User: How does an antibody grip a site made largely of small polar side chains and carboxylates, with little hydrophobic surface to bury? The target is a glutathione-dependent formaldehyde-activating enzyme domain-containing protein from Hypocreales, and the binder is an Fv.

Target: MTTLKPKYKPFPMNLLSQPDNNLQTYTGNCHCGHIQFTVTISPPFPEHQVASCNCSICRRNGYLLIYPLRENVTITKGDGQEGQYRFNRRKATHKFCGRCGSSVFVDFNGQEAKDVIGVNVRLLNGVDLDDLALRFVDGASHPGEYRVD

Starting design: VH: DVQLQESGPSLVKPSQTLSLTCSVTGDSISKGSWSWIRKFPGNRLEYMGYVSSTGKAYYNPSLKSRISITRDTSKNQYYLDLNSVTTEDTATYYCANPGLGYWGQGTLVTVSA VL: DIVLTQSPATLSVTPGNSVSLSCRASQSVIIVLHWYQQKSHESPRLLIKFTNKLASGIPSRFSGSGSGTDFTLSINSVETEDFGMYFCQQSLNNRTTFGGGTKLEIK

Structure prediction before any mutation:
Amino acid sequence: MTTLKPKYKPFPMNLLSQPDNNLQTYTGNCHCGHIQFTVTISPPFPEHQVASCNCSICRRNGYLLIYPLRENVTITKGDGQEGQYRFNRRKATHKFCGRCGSSVFVDFNGQEAKDVIGVNVRLLNGVDLDDLALRFVDGASHPGEYRVD
Amino acid sequence: DVQLQESGPSLVKPSQTLSLTCSVTGDSISKGSWSWIRKFPGNRLEYMGYVSSTGKAYYNPSLKSRISITRDTSKNQYYLDLNSVTTEDTATYYCANPGLGYWGQGTLVTVSA
Amino acid sequence: DIVLTQSPATLSVTPGNSVSLSCRASQSVIIVLHWYQQKSHESPRLLIKFTNKLASGIPSRFSGSGSGTDFTLSINSVETEDFGMYFCQQSLNNRTTFGGGTKLEIK
């Protein structure tokens, strides 16, 4: 547990794009370029809140996540070619590039109230990773088990 | 109603620093991104850079290290400094938030001896 | 940088006729392309955002279409107030560039 925990919040359902005229589109790719995509959000970075979750998978993958509606994400190369990982009773599918290992998406498989997809901001072009509006999410205290056997 | 107004000198000598102020009314510059754009003789537009909601500035690489964009949220103003100007920097300078469609009236700055 | 090439450089039209202005990008900008009008001695005025969404207060005779690299601004039944410069702008990855402009003038 880090000293940042006092500001941790539940899963940030309010990180969806605003439906106003302040939209921005970003391209993204894994390191090797096998997976390429676009995402449209509102507001643009750095105002767009980015989830920094402390749960076991997020800390290991180094996720910085946004949750656009799936319709606002277009995979332009490598669709259906992602590596996939699920664990325990979690319903999310973690998608990554099988060639370079970049962590790309968290796919909730349509099981959220809105059909959102988690997108790793670290893969986006035109984003200053040192200038993000981070929201710290307490996934580590969420019920469920993570064990290494 | 959002209004942007440029102010500063209309004539600058070569090698000097061009300094402009944008005064914003009707919205807070502490949110959004606030830009400088210039139009050269011959109608070519160039995006110069912006200051973000955190106060960090981002610049067109073609202007390299000679540009600085800063802000003062207490005055609701943001600023352009362009160092080491030449006659090629003669242009109409606009402050703008183009994503929201806000533009100042523009101010012509002539660089000549 | 993404280069935007507008054509034609000048377009002469008789009021009442319709015109189309072209903007071509050196690489895909998806739909992140905007159109501005600038009349003499005025600041640019946003006409269309994100390819085909009319900005507030813009007459419906203006429309936009396209995707990827090829974009069109259409003006149905040009009015005398429409003469002036038209610029396209892209902002993909928050890296803004402008086209060279098309001058719309009376024939």
């Amino acid at each position: 547990m880090t000293t940042l925990k006092p500001k941790y919040k539940p899963f940030p359902m309010n990180l969806l794009s605003q439906p106003d005229n302040n939209l921005q589109t970003y391209t993204g790719n894994c390191h090797c370029g096998h997976i390429q995509f676009t995402v449209t959000i509102s507001p643009p970075f750095p105002e767009h809140q980015v989830a920094s979750c402390n749960c076991s998978i997020c800390r290991r993958n180094g996720y910085l996540l946004i949750y656009p509606l799936r319709e606002n994400v277009t995979i332009t190369k490598g669709d259906g070619q992602e590596g996939q990982y699920r664990f325990n009773r979690r319903k999310a599918t973690h998608k990554f590039c099988g060639r370079c290992g970049s962590s790309v998406f968290v796919d909730f498989n349509g099981q959220e109230a809105k059909d959102v997809i988690g997108v790793n901001v670290r893969l986006l072009n035109g984003v200053d990773l040192d200038d993000l509006a981070l929201r710290f999410v307490d996934g580590a205290s969420h019920p469920g088990e993570y064990r290494v056997d | 109603d959002v209004q942007l107004q440029e102010s500063g000198p209309s004539l600058v000598k070569p090698s000097q620093t061009l300094s402009l102020t944008c005064s914003v009314t009707g919205d807070s510059i502490s949110k959004g991104s606030w830009s400088w754009i210039r139009k050269f003789p011959g109608n070519r537009l160039e995006y110069m850079g912006y200051v973000s909601s955190t106060g960090k500035a981002y610049y067109n690489p073609s202007l390299k290290s000679r540009i600085s964009i800063t802000r003062d949220t207490s005055k609701n103003q943001y600023y352009l400094d362009l160092n080491s100007v030449t006659t090629e920097d003669t242009a109409t300078y606009y402050c703008a938030n183009p994503g929201l469609g806000y533009w100042g009236q523009g101010t012509l700055v002539t660089v000549s001896a | 940088d993404i280069v935007l090439t507008q054509s034609p450089a000048t377009l002469s039209v008789t009021p009442g006729n319709s015109v189309s202005l072209s903007c071509r990008a050196s690489q895909s900008v998806i739909i992140v392309l905007h159109w501005y009008q600038q009349k003499s001695h005025e600041s640019p005025r946003l006409l269309i955002k994100f390819t085909n969404k009319l900005a507030s207060g813009i007459p419906s005779r203006f429309s936009g279409s396209g995707s990827g690299t090829d974009f069109t601004l259409s003006i149905n039944s040009v009015e005398t107030e429409d003469f002036g410069m038209y610029f396209c702008q892209q902002s993909l990855n928050n890296r803004t560039t402008f086209g060279g402009g098309t001058k719309l003038e009376i024939k």

Model: It has to replace the water around those groups with well-placed hydrogen bonds and cover what nonpolar surface there is. All structures and outcomes here are computed, not measured. Binder residues carry H: or L: for the heavy or light chain, and target residues have no prefix. Numbering runs sequentially along each chain, not by an antibody scheme.

In the starting model, CDR-H1 and CDR-H2 face the target's loop residues P46, E47, D128 and D131. The light chain mainly meets the strands bearing Q24, T25, T27 and T38. Each step is compared with the parent, the best design so far.

User: What does H:S53I do in CDR-H2?

Model: It ranks far worse. The serine rests against E47, and with isoleucine the model finds no reliable arrangement of the complex. A branched hydrocarbon probably fits poorly so close to a carboxylate.

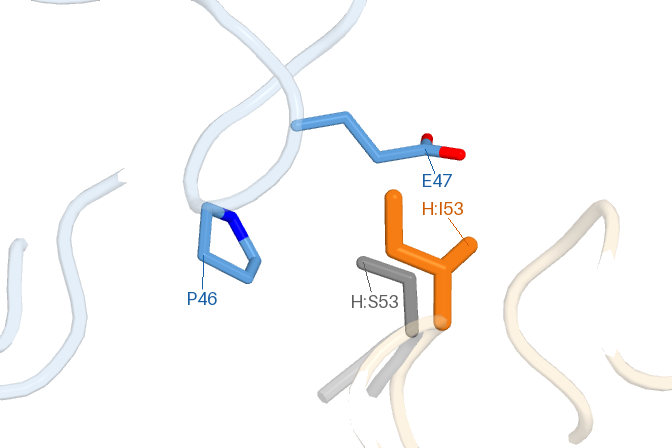
H:S53I is laid onto the parent's pose near P46 and E47, with the old side chain gray, the new one orange and target residues blue. The close-ups each come from a single predicted structure, whose polar contacts are dashed; the text counts only contacts that most of the models share.

User: And L:L92Y in CDR-L3?

Model: This also ranks far worse. Leucine lies across T25 and T27, whose methyl groups can suit an aliphatic partner. The variant cannot be placed with confidence, perhaps because the rigid ring needs more room.

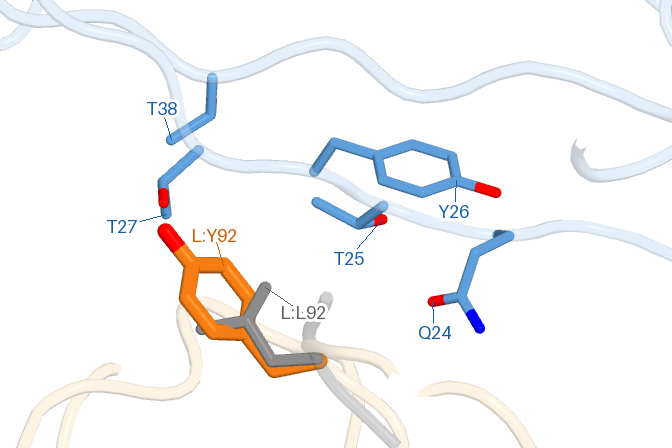
L:L92Y is overlaid on the parent's pose beside Q24, T25, Y26, T27 and T38.

User: How does H:K31H in CDR-H1 fare?

Model: Far worse than the parent. The lysine only grazes E47, yet the histidine variant has no dependable pose. Losing a positive charge near an acid may matter, but so faint a contact does not explain the size of the drop.

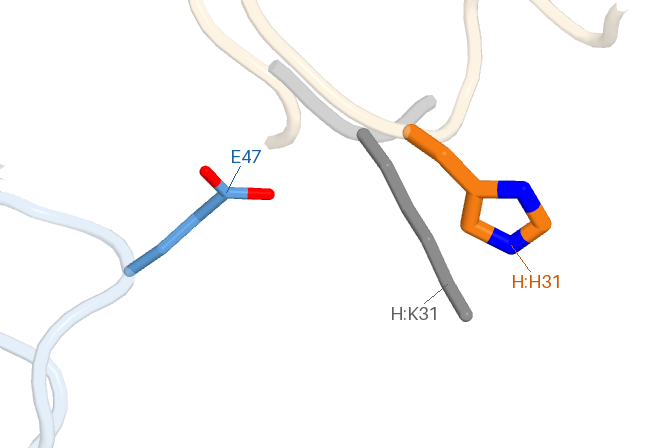
H:K31H is shown on the parent's pose next to E47.

User: What about L:V32L in CDR-L1?

Model: Leucine ranks far worse. Valine sits against T25, and lengthening it leaves the docking uncertain. Both residues are hydrophobic, so size or shape is the likely cause.

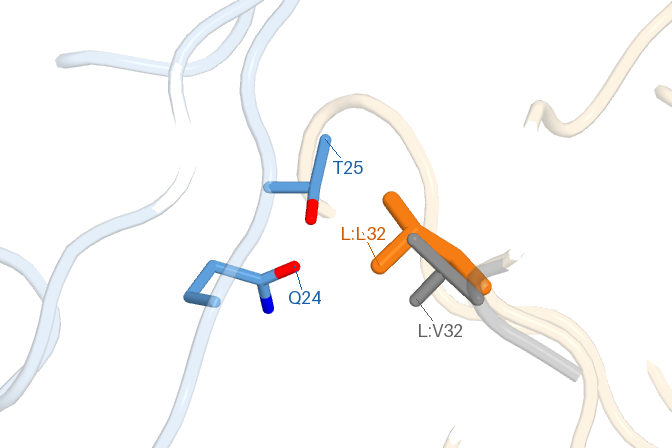
L:V32L is superimposed on the parent's pose with Q24 and T25.

User: What happens with L:N94L in CDR-L3?

Model: The design ranks far worse. Asparagine forms a hydrogen bond to Q24, which leucine's side chain cannot do despite its similar size. No trustworthy pose emerges, suggesting that this polar spot takes a hydrocarbon badly.

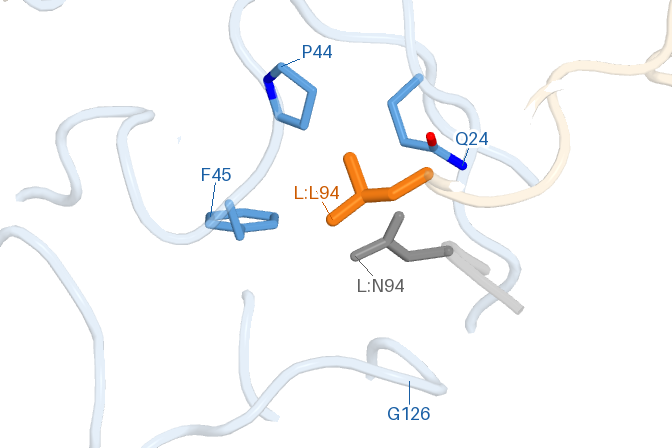
L:N94L appears with Q24, P44, F45 and G126.

User: And L:N94Y at the same position?

Model: Tyrosine ranks far worse too. It can form hydrogen bonds, but its hydroxyl lies well beyond the reach of the amide that meets Q24, and the complex is again unresolved. Together, the two changes suggest a preference for a compact polar residue.

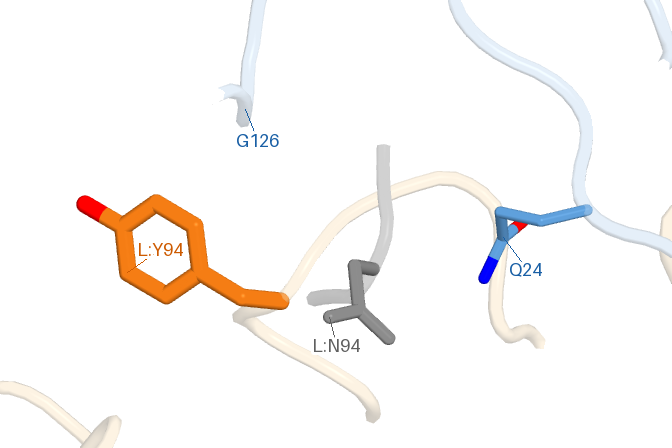
L:N94Y is laid onto the parent's pose near Q24 and G126.

User: Where does L:S91A, also in CDR-L3, rank?

Model: It ranks worse. Serine bonds to Q24 through its backbone, whereas alanine hardly reaches that residue. Alanine has the same backbone atoms, so the effect is presumably indirect, perhaps through the way the side chain supports the loop.

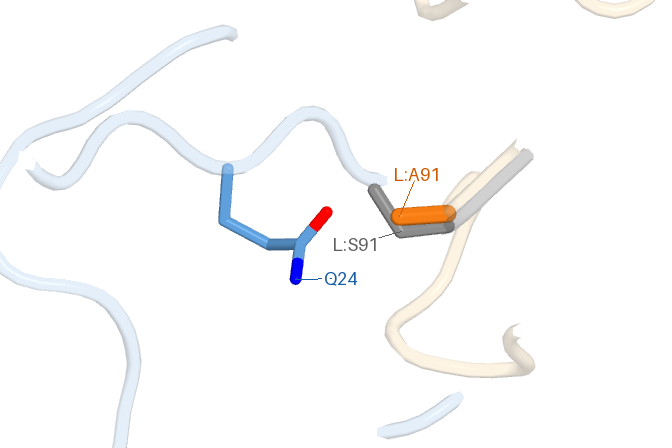
L:S91A is drawn beside Q24.

User: What comes of L:L92S?

Model: It ranks far worse. Serine lacks the carbon surface that leucine lays over T25 and T27, and the binder has no settled placement. Since tyrosine also fares badly, the position seems to need a medium-sized aliphatic group.

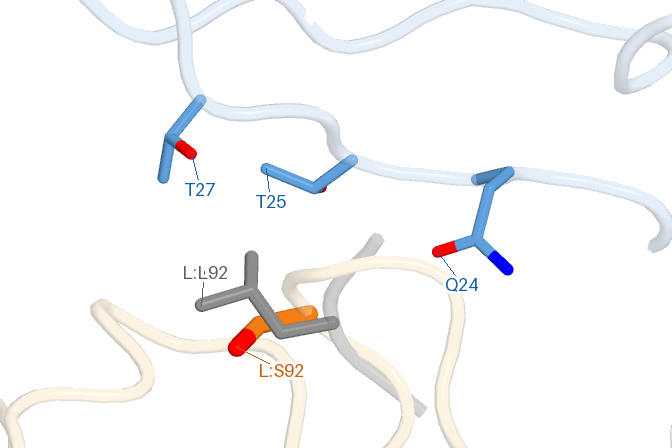
L:L92S is overlaid on the parent's pose with Q24, T25 and T27.

User: How about H:S52R in CDR-H2?

Model: Arginine ranks far worse. Serine nestles against P46, while the variant yields no convincing complex. The nearby acids might attract a positive charge, but there is probably too little space for so long a side chain.

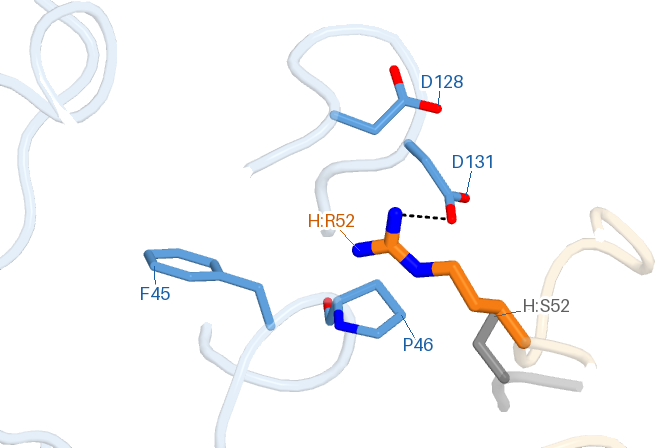
H:S52R is shown among F45, P46, D128 and D131.

User: What does H:S53K give?

Model: Another design that ranks far worse. Lysine could in principle pair with E47, which the serine touches, but no reliable pose supports that. With both isoleucine and lysine disfavored, smallness looks like the useful property here.

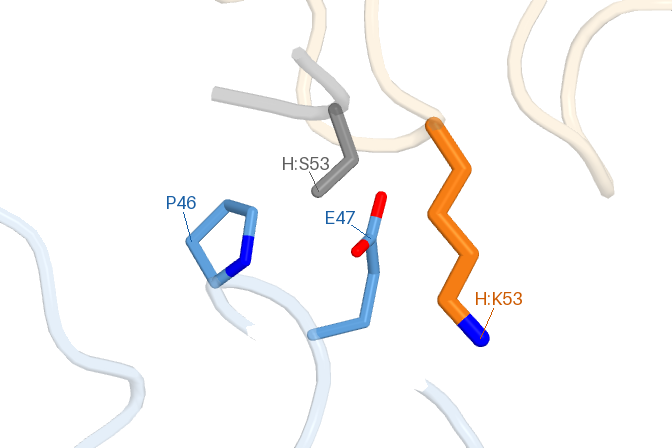
H:S53K appears next to P46 and E47.

User: What about L:I30F in CDR-L1?

Model: This ranks better and becomes the parent. Isoleucine touches T38, while phenylalanine spreads over T27, T38 and T76. The broad ring probably gains by covering the threonines' nonpolar surfaces. Elsewhere, L:N94 loses its hydrogen bond to Q24, so that bond alone is unlikely to explain the earlier drops at L:N94.

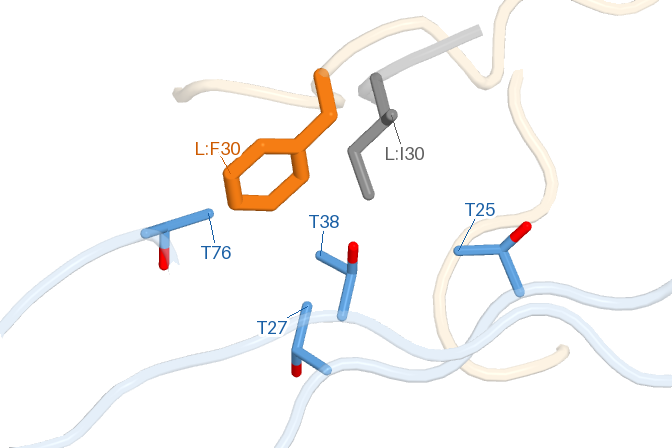
L:I30F is drawn with T25, T27, T38 and T76.

User: With L:F30 in place, what does H:P98R do in CDR-H3?

Model: It ranks about the same and is not kept. Proline has no steady contact with the target. Arginine leans on P44, hydrogen-bonds to the backbone of F45 and forms a salt bridge with E47, while H:S33 and H:S53 gain hydrogen bonds to E47.

However, H:G32 loses its backbone bond to E47, H:L100 comes away from N22, and L:N94 no longer rests on Q24. The gains and losses may cancel, especially as burying charged groups means stripping them of water.

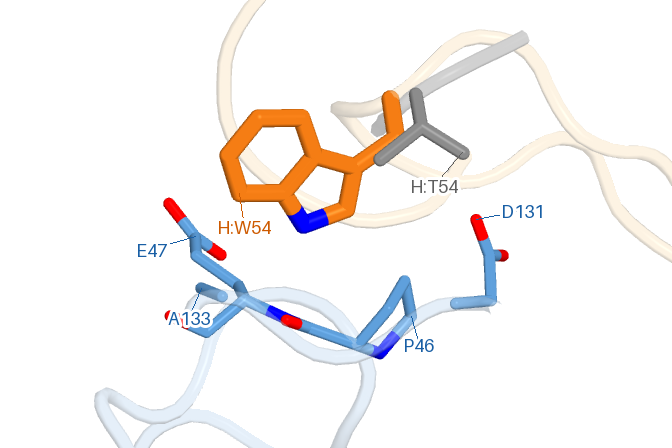
H:T54W, a separate change, is drawn with P46, E47, D131 and A133.

User: And what is the outcome of H:T54W in CDR-H2, the step just before H:P98R on the same parent?

Model: It ranks far worse. Threonine touches P46 and D131 and hydrogen-bonds to D131, whereas the tryptophan variant cannot be docked with confidence. The large indole probably crowds the site and cannot stand in for the hydroxyl. The parent therefore keeps both H:T54 and H:P98.

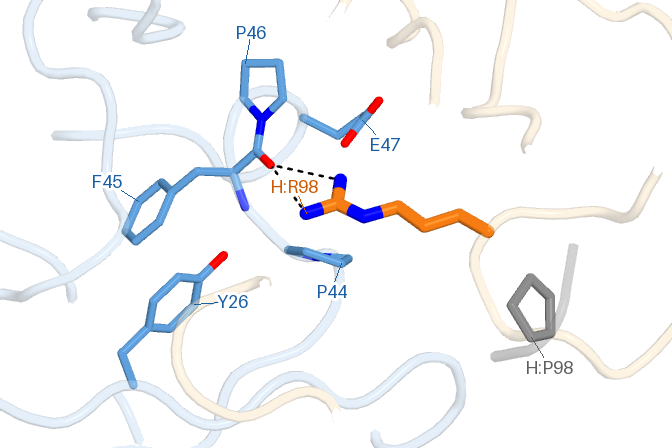
H:P98R is shown with the parent laid onto the new pose, near Y26, P44, F45, P46 and E47.

User: How does L:S91N fare?

Model: Asparagine ranks better and joins L:F30 in the parent. It makes the same backbone hydrogen bond to Q24 as serine, so the contacts do not explain the gain. Given the drop with alanine, a polar side chain may help hold the loop in shape.

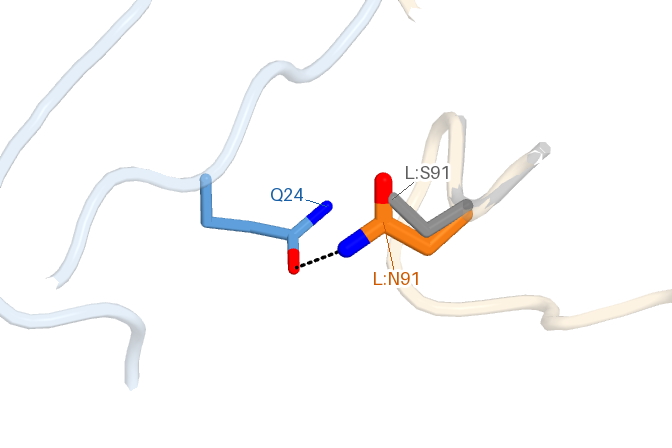
L:S91N is shown beside Q24.

User: What happens with L:F30Y?

Model: The ranking is essentially unchanged, and phenylalanine stays. Tyrosine still covers T38 and T76 but loses the contact with T27. The ring appears to be what counts, with no net benefit from the hydroxyl.

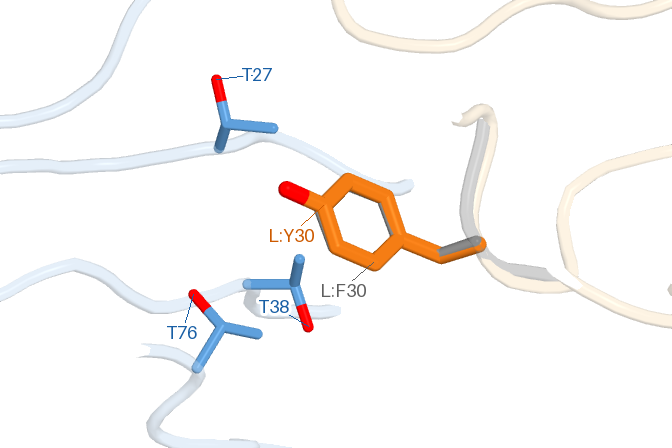
L:F30Y appears with T27, T38 and T76.

User: And L:N93S in CDR-L3?

Model: That change ranks far worse. The asparagine pairs backbone to backbone with T25, hydrogen-bonds to both the backbone and side chain of T27, and lies against T27 and N125. With serine, the pose becomes unreliable. A short hydroxyl probably cannot replace an amide that can donate and accept bonds at separate atoms.

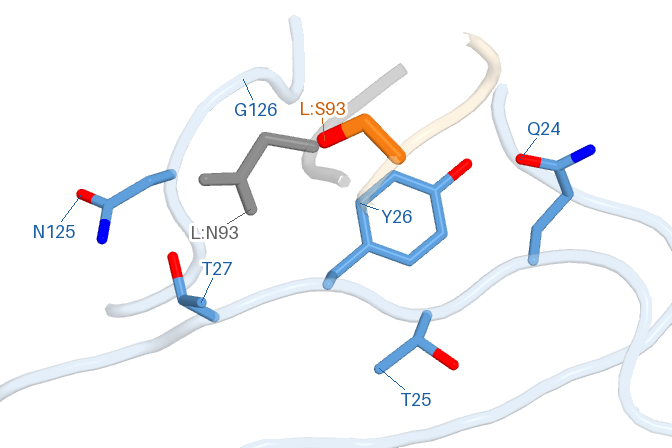
L:N93S is drawn with Q24, T25, Y26, T27, N125 and G126.

User: Which design is best overall?

Model: The one carrying L:I30F and L:S91N, with the heavy chain unchanged. It ranks far better than the start, and its interface is predicted with confidence.

Final design: VH: DVQLQESGPSLVKPSQTLSLTCSVTGDSISKGSWSWIRKFPGNRLEYMGYVSSTGKAYYNPSLKSRISITRDTSKNQYYLDLNSVTTEDTATYYCANPGLGYWGQGTLVTVSA VL: DIVLTQSPATLSVTPGNSVSLSCRASQSVFIVLHWYQQKSHESPRLLIKFTNKLASGIPSRFSGSGSGTDFTLSINSVETEDFGMYFCQQNLNNRTTFGGGTKLEIK

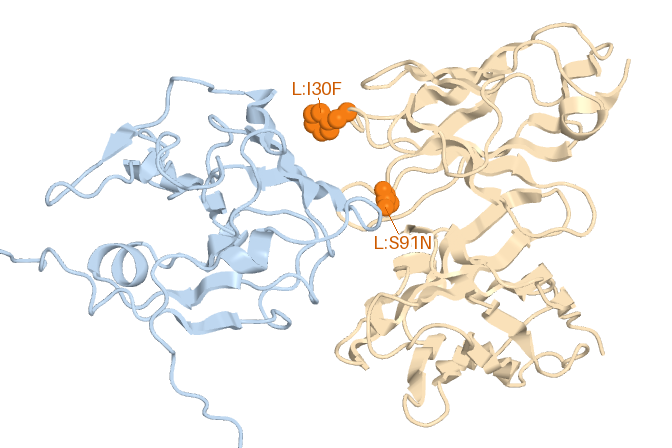
The whole final complex shows the target in pale blue and the binder in pale orange, with the side chains from L:I30F and L:S91N as orange spheres.

User: So what does this target want from a binder?

Model: Along the strands, the predictions favor an aromatic ring at L:30 over the threonines, with valine at L:32 and leucine at L:92 against T25. They favor asparagine at L:91, L:93 and L:94, with L:N93 hydrogen-bonding to T25 and T27.

At the acidic loops, they favor the small hydroxyl residues H:S52, H:S53 and H:T54. The modelled interface also includes the H:G32 backbone bond to E47, the H:K56 salt bridge with D128, the H:Y58 bonds to D128 and D131, H:L100 against N22 and L:F50 against L23, though no step varies those positions.

The predictions argue against bulk at H:52 through H:54, even with a complementary charge, and against histidine at H:31. They also disfavor lengthening L:V32, making L:L92 aromatic or small, shortening L:N93, and placing alanine at L:91 or leucine or tyrosine at L:94.